# Exploring a minibinder's interface with peptidylprolyl isomerase

Our target is peptidylprolyl isomerase: MTAEEQTSEGQHTIPMEGEDITPKKDGELPMTGDKVFVHYVGTLLDGTHFDSSRDRGEKFSFELGKGQVIKAWDIGVATMKVGELCQLICKPEYAYGSAGSPPKIPPNATLVFEVSLRDFRMEE

We start from this minibinder: QKLEEEFVKKFRKLLEKLRDGKISLSEFYDIMKEPIMEFAQEFPKEFEPYEKELQELRKELRKKKKQ

Backbone model:
């Protein structure tokens, strides 16, 4: 068993295996307005990697439901419990459309995101 | 279309149970996550009013629990 599962918090239940997460109360999900923290990997349909929070070594954060991210993320993350991993598929009209986002995202690209919810906090 | 019709029937039934406290929010999403994601990814404009309704109910429910 890895030492990380037996760290200084060995008395607490770890809700999912993998990276460190901040546990929440059972059944609690993030709401519109909360600050959420995720790790994600973004690929094109052919598997070409274009972005990852893990490559930067930092969680990505945003205010849920405020349009700071594409709609699929705002809807999808609202359904997630901390520690959950979801695949979000975004058609180009709900992503970068015919313009794309050079250099990595070509025109008319469907994007695939694997998003893992790490934490959320209510913003006052 | 048939996808929207099936979604709306299920959504309304479970939303009412959630509103009445007969199921938890976690139980609601255990059932509805896949239908929501399928519908919202394919028809995001038609999904907007349902998302708004759901998030307003969730806000009301959280206020009651913060006491």
């Amino acid at each position: 068993m890895t030492a990380e599962e037996q760290t200084s918090e060995g008395q607490h239940t770890i809700p999912m295996e993998g990276e460190d997460i901040t546990p929440k109360k059972d059944g609690e999900l993030p709401m519109t307005g909360d600050k959420v923290f995720v790790h994600y990997v973004g690929t094109l349909l052919d598997g070409t990697h274009f972005d990852s929070s893990r490559d930067r070594g930092e969680k990505f954060s945003f205010e849920l439901g405020k349009g700071q991210v594409i709609k699929a993320w705002d809807i999808g993350v609202a359904t997630m419990k901390v520690g959950e991993l979801c695949q979000l598929i975004c058609k180009p009209e709900y992503a970068y459309g015919s313009a794309g986002s050079p250099p990595k995202i070509p025109p008319n690209a469907t994007l695939v995101f694997e998003v893992s919810l790490r934490d959320f906090r209510m913003e006052e | 279309q048939k996808l929207e019709e099936e979604f709306v029937k299920k959504f309304r039934k479970l939303l009412e149970k959630l509103r009445d406290g007969k199921i938890s929010l976690s139980e609601f999403y255990d059932i509805m996550k896949e239908p929501i994601m399928e519908f919202a990814q394919e028809f995001p404009k038609e999904f907007e009013p349902y998302e708004k309704e759901l998030q307003e109910l969730r806000k009301e429910l959280r206020k009651k629990k913060k006491q």

Every structure and every change in binding here comes from a computational model, and none is measured.

## Along the target's loops

We begin with S26N. The binder's S26, in helix 2, rests against target G27 and hydrogen-bonds to target K81. The model flags this replacement as probably neutral for affinity. Asparagine only grazes target D26, G27 and K81, suggesting that the serine's bond is dispensable. The starting design remains the incumbent, our best so far.

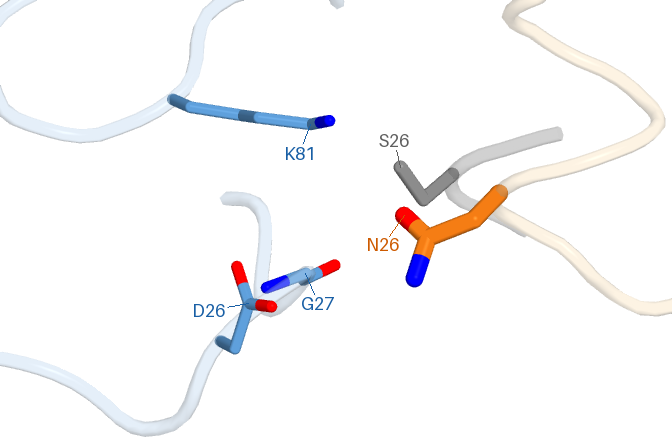
S26N beside target D26, G27 and K81, with the old side chain gray, the new one orange and target residues blue. Only one of the repeated predictions is pictured each time, with dashes for its possible hydrogen bonds; the text goes by what most predictions agree on, which may be fewer bonds.

Next comes R58V, in helix 3. The arginine hydrogen-bonds to the target backbone at L29, P30 and A78, and lies against M31. For R58V, the model expects binding to hold. Valine keeps just the M31 contact, so nonpolar packing may suffice in this setting. We keep the arginine.

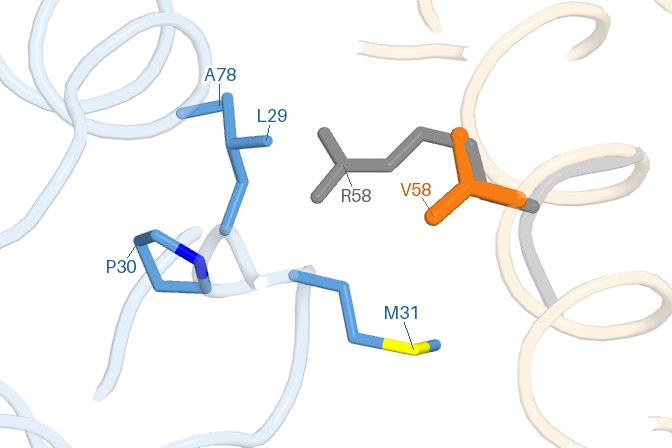
R58V with target L29, P30, M31 and A78.

Q41R replaces a glutamine that skims target Q87, L88, I89 and Y94. Predicted binding is level with the incumbent's. Arginine settles against target I89 and K91, but binder A40 loses target I75, perhaps cancelling any benefit.

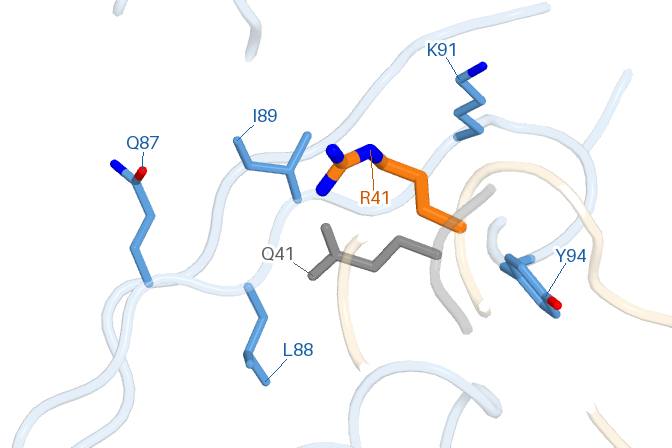
Q41R among target Q87, L88, I89, K91 and Y94.

Now take K59W, where the lysine leans on target M31. As a result of this replacement, computed affinity is neither gained nor lost. Tryptophan meets the same methionine, and binder E48 loses its salt bridge to target K71. The extra bulk apparently finds no new partner, and the incumbent stands.

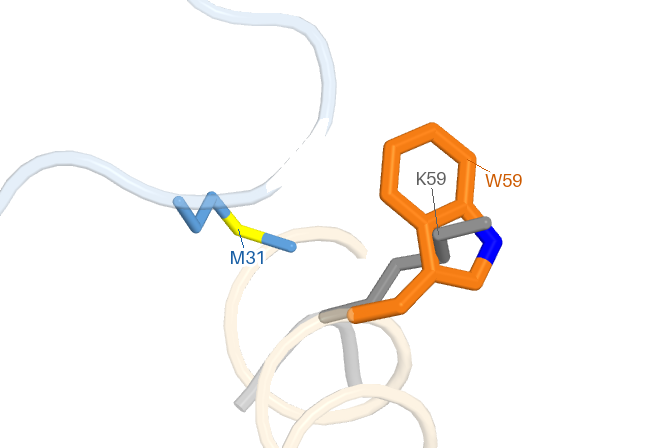
K59W next to target M31.

## The binder's second helix

Y29W enlarges a binder tyrosine that sits against target L29 and T79. Introduced into the binder, it severely compromises predicted affinity. The model cannot place this variant with confidence, so we have no new contacts to read. The larger ring may simply not fit.

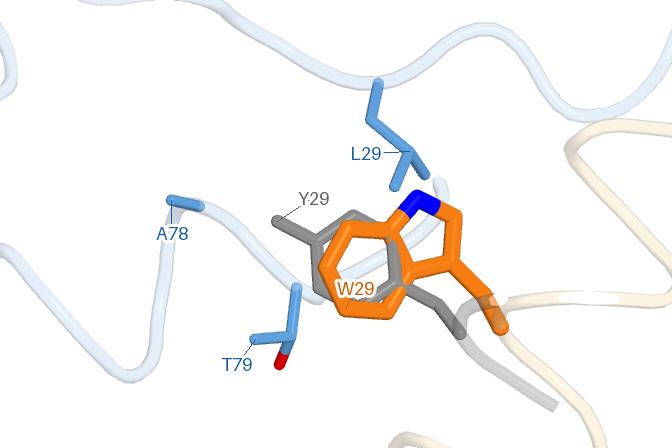
Binder Y29W with target L29, A78 and T79.

Further along the helix we try A40V, where alanine touches target I75. This variant gains predicted affinity. Valine reaches both A72 and I75 on the target's helix, and binder E51 now meets I75 too, although binder R62 loses target M122. A modestly larger hydrophobic group plausibly fills spare room. A40V becomes the incumbent.

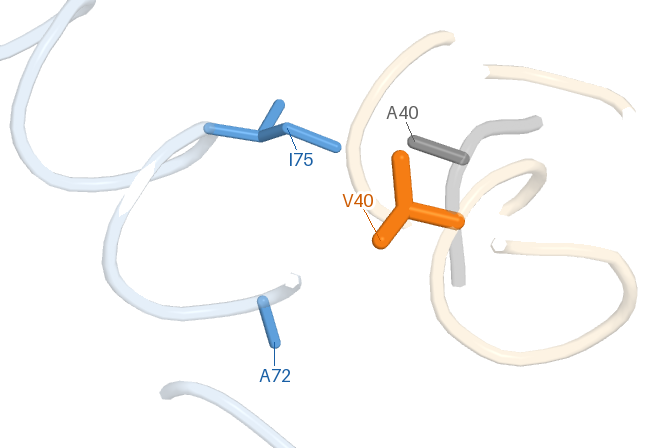
A40V beside target A72 and I75.

With V40 in place, we return to S26N. Here the serine only brushes target K81. The model flags a likely affinity gain. Asparagine lies against target D26 and hydrogen-bonds to the backbone of G27. Elsewhere, binder Q55 gains packing and a backbone bond at target T32, and binder R58 gains a backbone bond at target L29.

Why was the same replacement neutral before? Perhaps V40 seats the binder differently, bringing the loop within the amide's reach. The incumbent is now A40V+S26N.

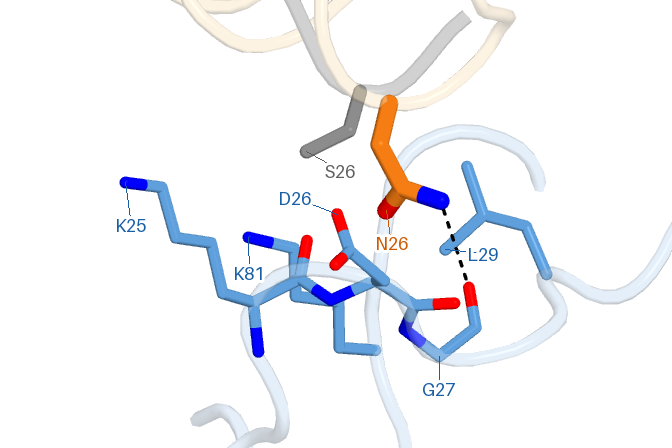
S26N with target K25, D26, G27, L29 and K81.

## Around target L29 to T32

Q55S shortens a glutamine that rests on target T32 and hydrogen-bonds to its backbone and side chain. For this variant, the model expects binding to fall. Serine keeps only the side-chain bond. Binder R58 and R62 lose their bonds to the target's L29 backbone, and R62 its salt bridge to target D34. Glutamine's reach seems to help hold this region together.

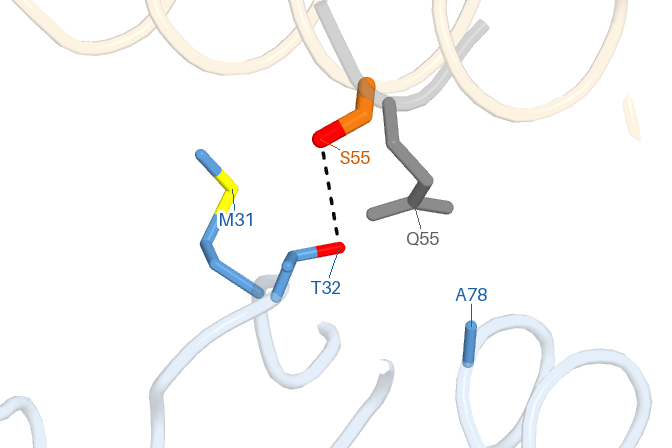
Q55S near target M31, T32 and A78.

Q55L swaps that same partner of target T32 for a hydrophobic side chain. The prediction is a step back from the incumbent. Leucine hardly reaches T32, the bonds to target L29 go again, and binder K59 leaves target M31. Together, these variants suggest that the position needs both length and polarity.

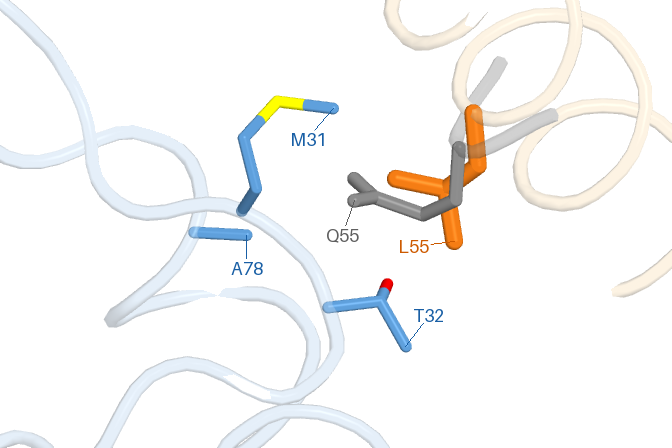
Q55L near target M31, T32 and A78.

Y29I removes the binder's aromatic ring from its seat on target L29 and T79. As a result, predicted affinity is lost. Isoleucine holds T79 but misses L29, and binder Q55 loses its bond to the target's T32 backbone. The shorter side chain probably cannot span the site.

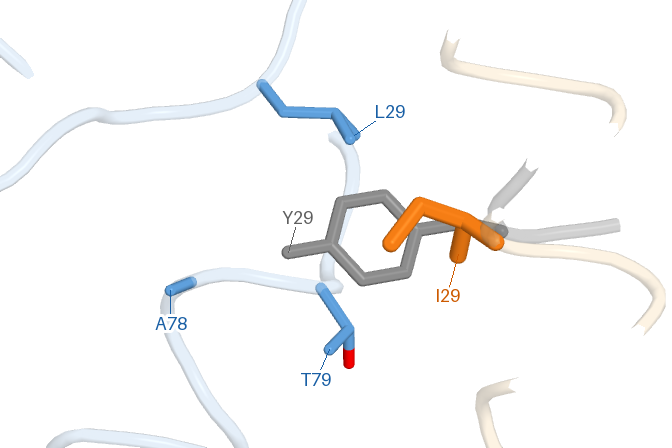
Binder Y29I with target L29, A78 and T79.

R58F puts a ring where arginine lies on target M31 and bonds to the backbone of L29, P30 and A78. Once it is introduced, modelled affinity drops sharply. Phenylalanine cannot make those bonds and scarcely meets M31. Valine, tolerated in the starting design, at least kept that packing, so losing both may be the problem.

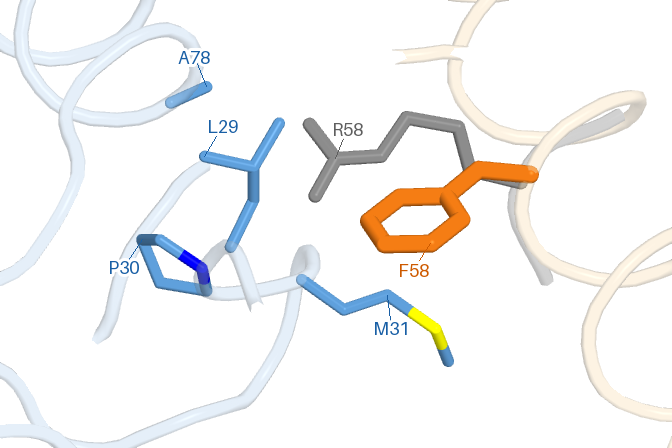
R58F with target L29, P30, M31 and A78.

## The target's helix and neighbouring loops

Consider F47I, where the phenylalanine contacts target I75. This variant keeps its predicted affinity. Isoleucine covers I75 as well, so an aromatic ring appears optional. Binder Q55 loses its packing and backbone bond at target T32 without evident cost, which cautions us against explaining outcomes by that bond alone. The incumbent stays.

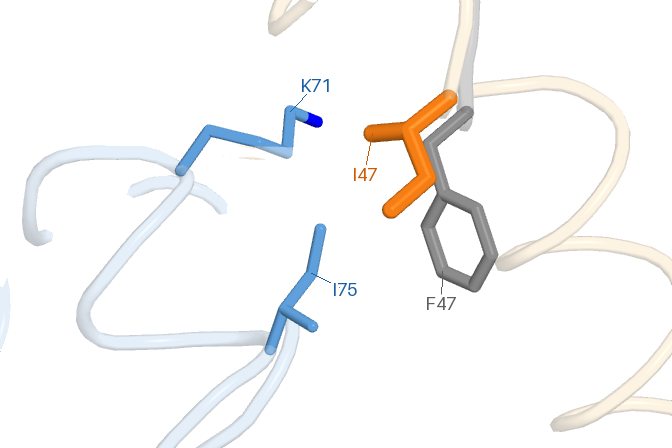
F47I beside target K71 and I75.

R62K alters an arginine that forms salt bridges with target E28 and D34, bonds to the L29 backbone, and touches M31 and M122. The model flags no clear change in affinity. Lysine retains only the M31 contact, so the contacts do not explain this tolerance, though the preserved positive charge may help. We keep R62.

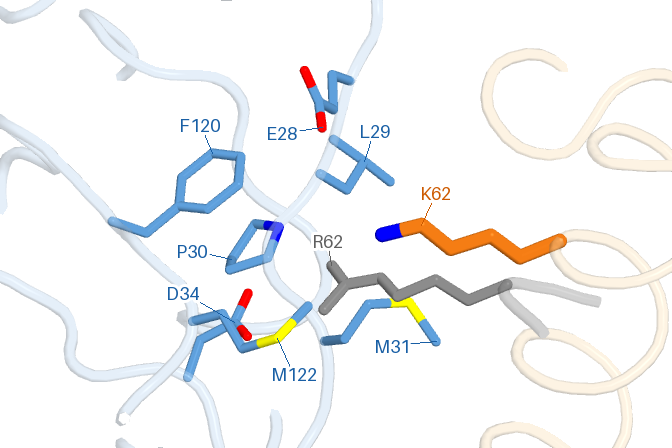
R62K among target E28, L29, M31, D34 and M122.

Y29F takes just the hydroxyl off the binder tyrosine that meets target L29 and T79. Here the model expects binding to weaken. The ring still touches both, but binder Q55 and R58 lose backbone bonds to target T32 and L29, and binder R62 leaves target M122. The hydroxyl has no modelled hydrogen bond to the target, so its role may be indirect.

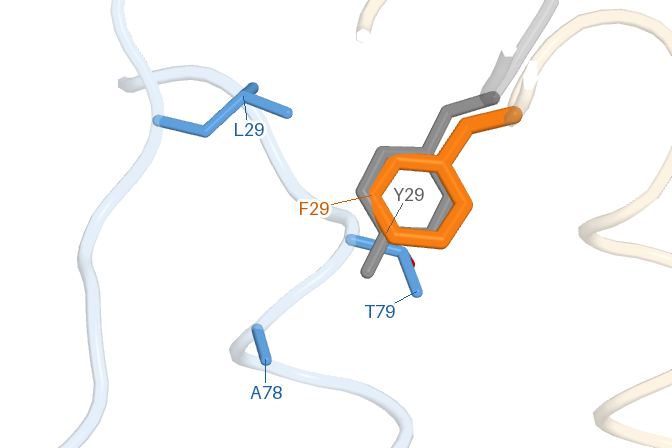
Binder Y29F with target L29, A78 and T79.

P44Q replaces a proline resting against target Y94. In predicted binding, it ties with the incumbent. Glutamine keeps Y94 and adds target K71, while binder Q55 and R58 loosen their hold on the target's loop. These changes may offset each other, and we retain proline.

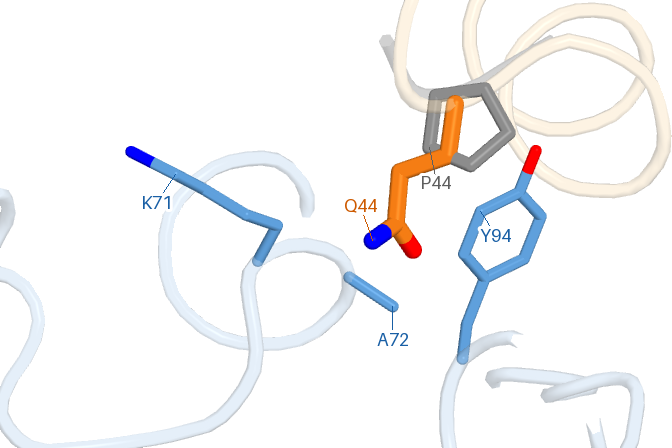
P44Q near target K71, A72 and Y94.

M37Y changes a methionine lying over target G76. The result is a loss of computed affinity. Yet tyrosine touches target G76, T79, C86 and L88, and hydrogen-bonds to T79 and the G76 backbone. The richer contacts do not explain the loss. Crowding, or the cost of burying a hydroxyl, might.

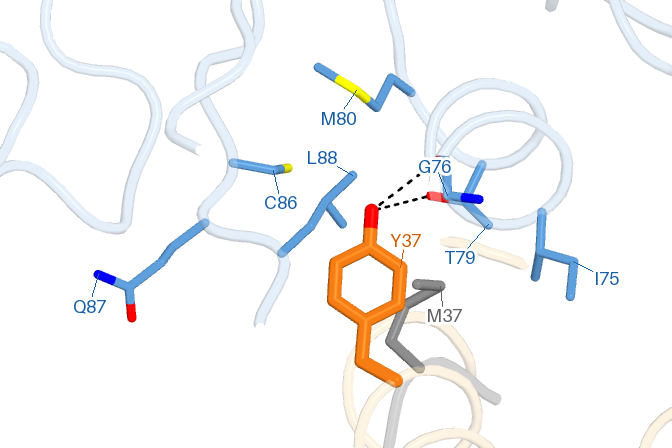
M37Y among target G76, T79, C86 and L88.

R58G deletes the side chain that covers target M31 and bonds to the backbone of L29, P30 and A78. Introduced into the incumbent, it lowers predicted affinity. Glycine makes almost no contact with M31, and binder E51 gains a salt bridge to target K71 but approaches the like-charged D74. As with phenylalanine, losing both bonds and packing is a plausible cause, and glycine may also destabilize the helix.

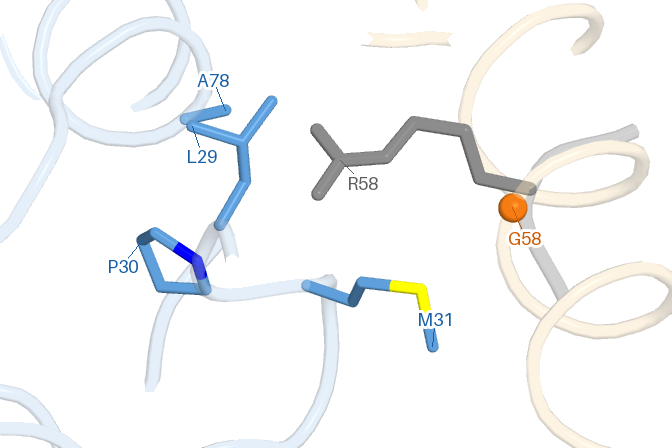
R58G with target L29, P30, M31 and A78.

## The interface as a whole

Our best design is A40V+S26N, with a confidently modelled interface and far better predicted binding than the start: QKLEEEFVKKFRKLLEKLRDGKISLNEFYDIMKEPIMEFVQEFPKEFEPYEKELQELRKELRKKKKQ

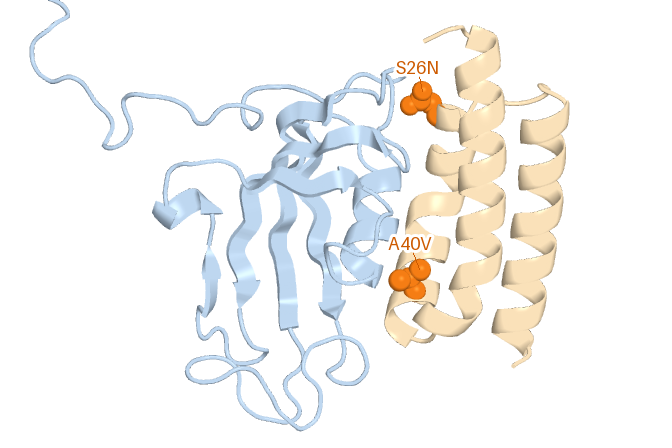
The final complex, with the target pale blue, the binder pale orange, and the binder's N26 and V40 side chains as orange spheres.

So what does this target want? Along its helix, the predictions favor closely fitted hydrophobic groups: valine at binder position 40 against target A72 and I75, phenylalanine or isoleucine at 47, and methionine over tyrosine at 37. At binder position 29, spanning target L29 and T79, they prefer tyrosine to isoleucine, phenylalanine and especially tryptophan.

Along the target's loop from D26 to T32, they favor polar side chains that reach the backbone: asparagine at binder position 26 once V40 is present, glutamine at 55, and arginine at 58. They disfavor serine or leucine at 55, and glycine or, above all, phenylalanine at 58, where valine is tolerated in the starting design.

Binder positions 41, 44, 59 and 62 accept the replacements tried without predicted gain. Throughout, the predictions favor a side chain that suits its site, and extra contacts alone are no promise of improvement.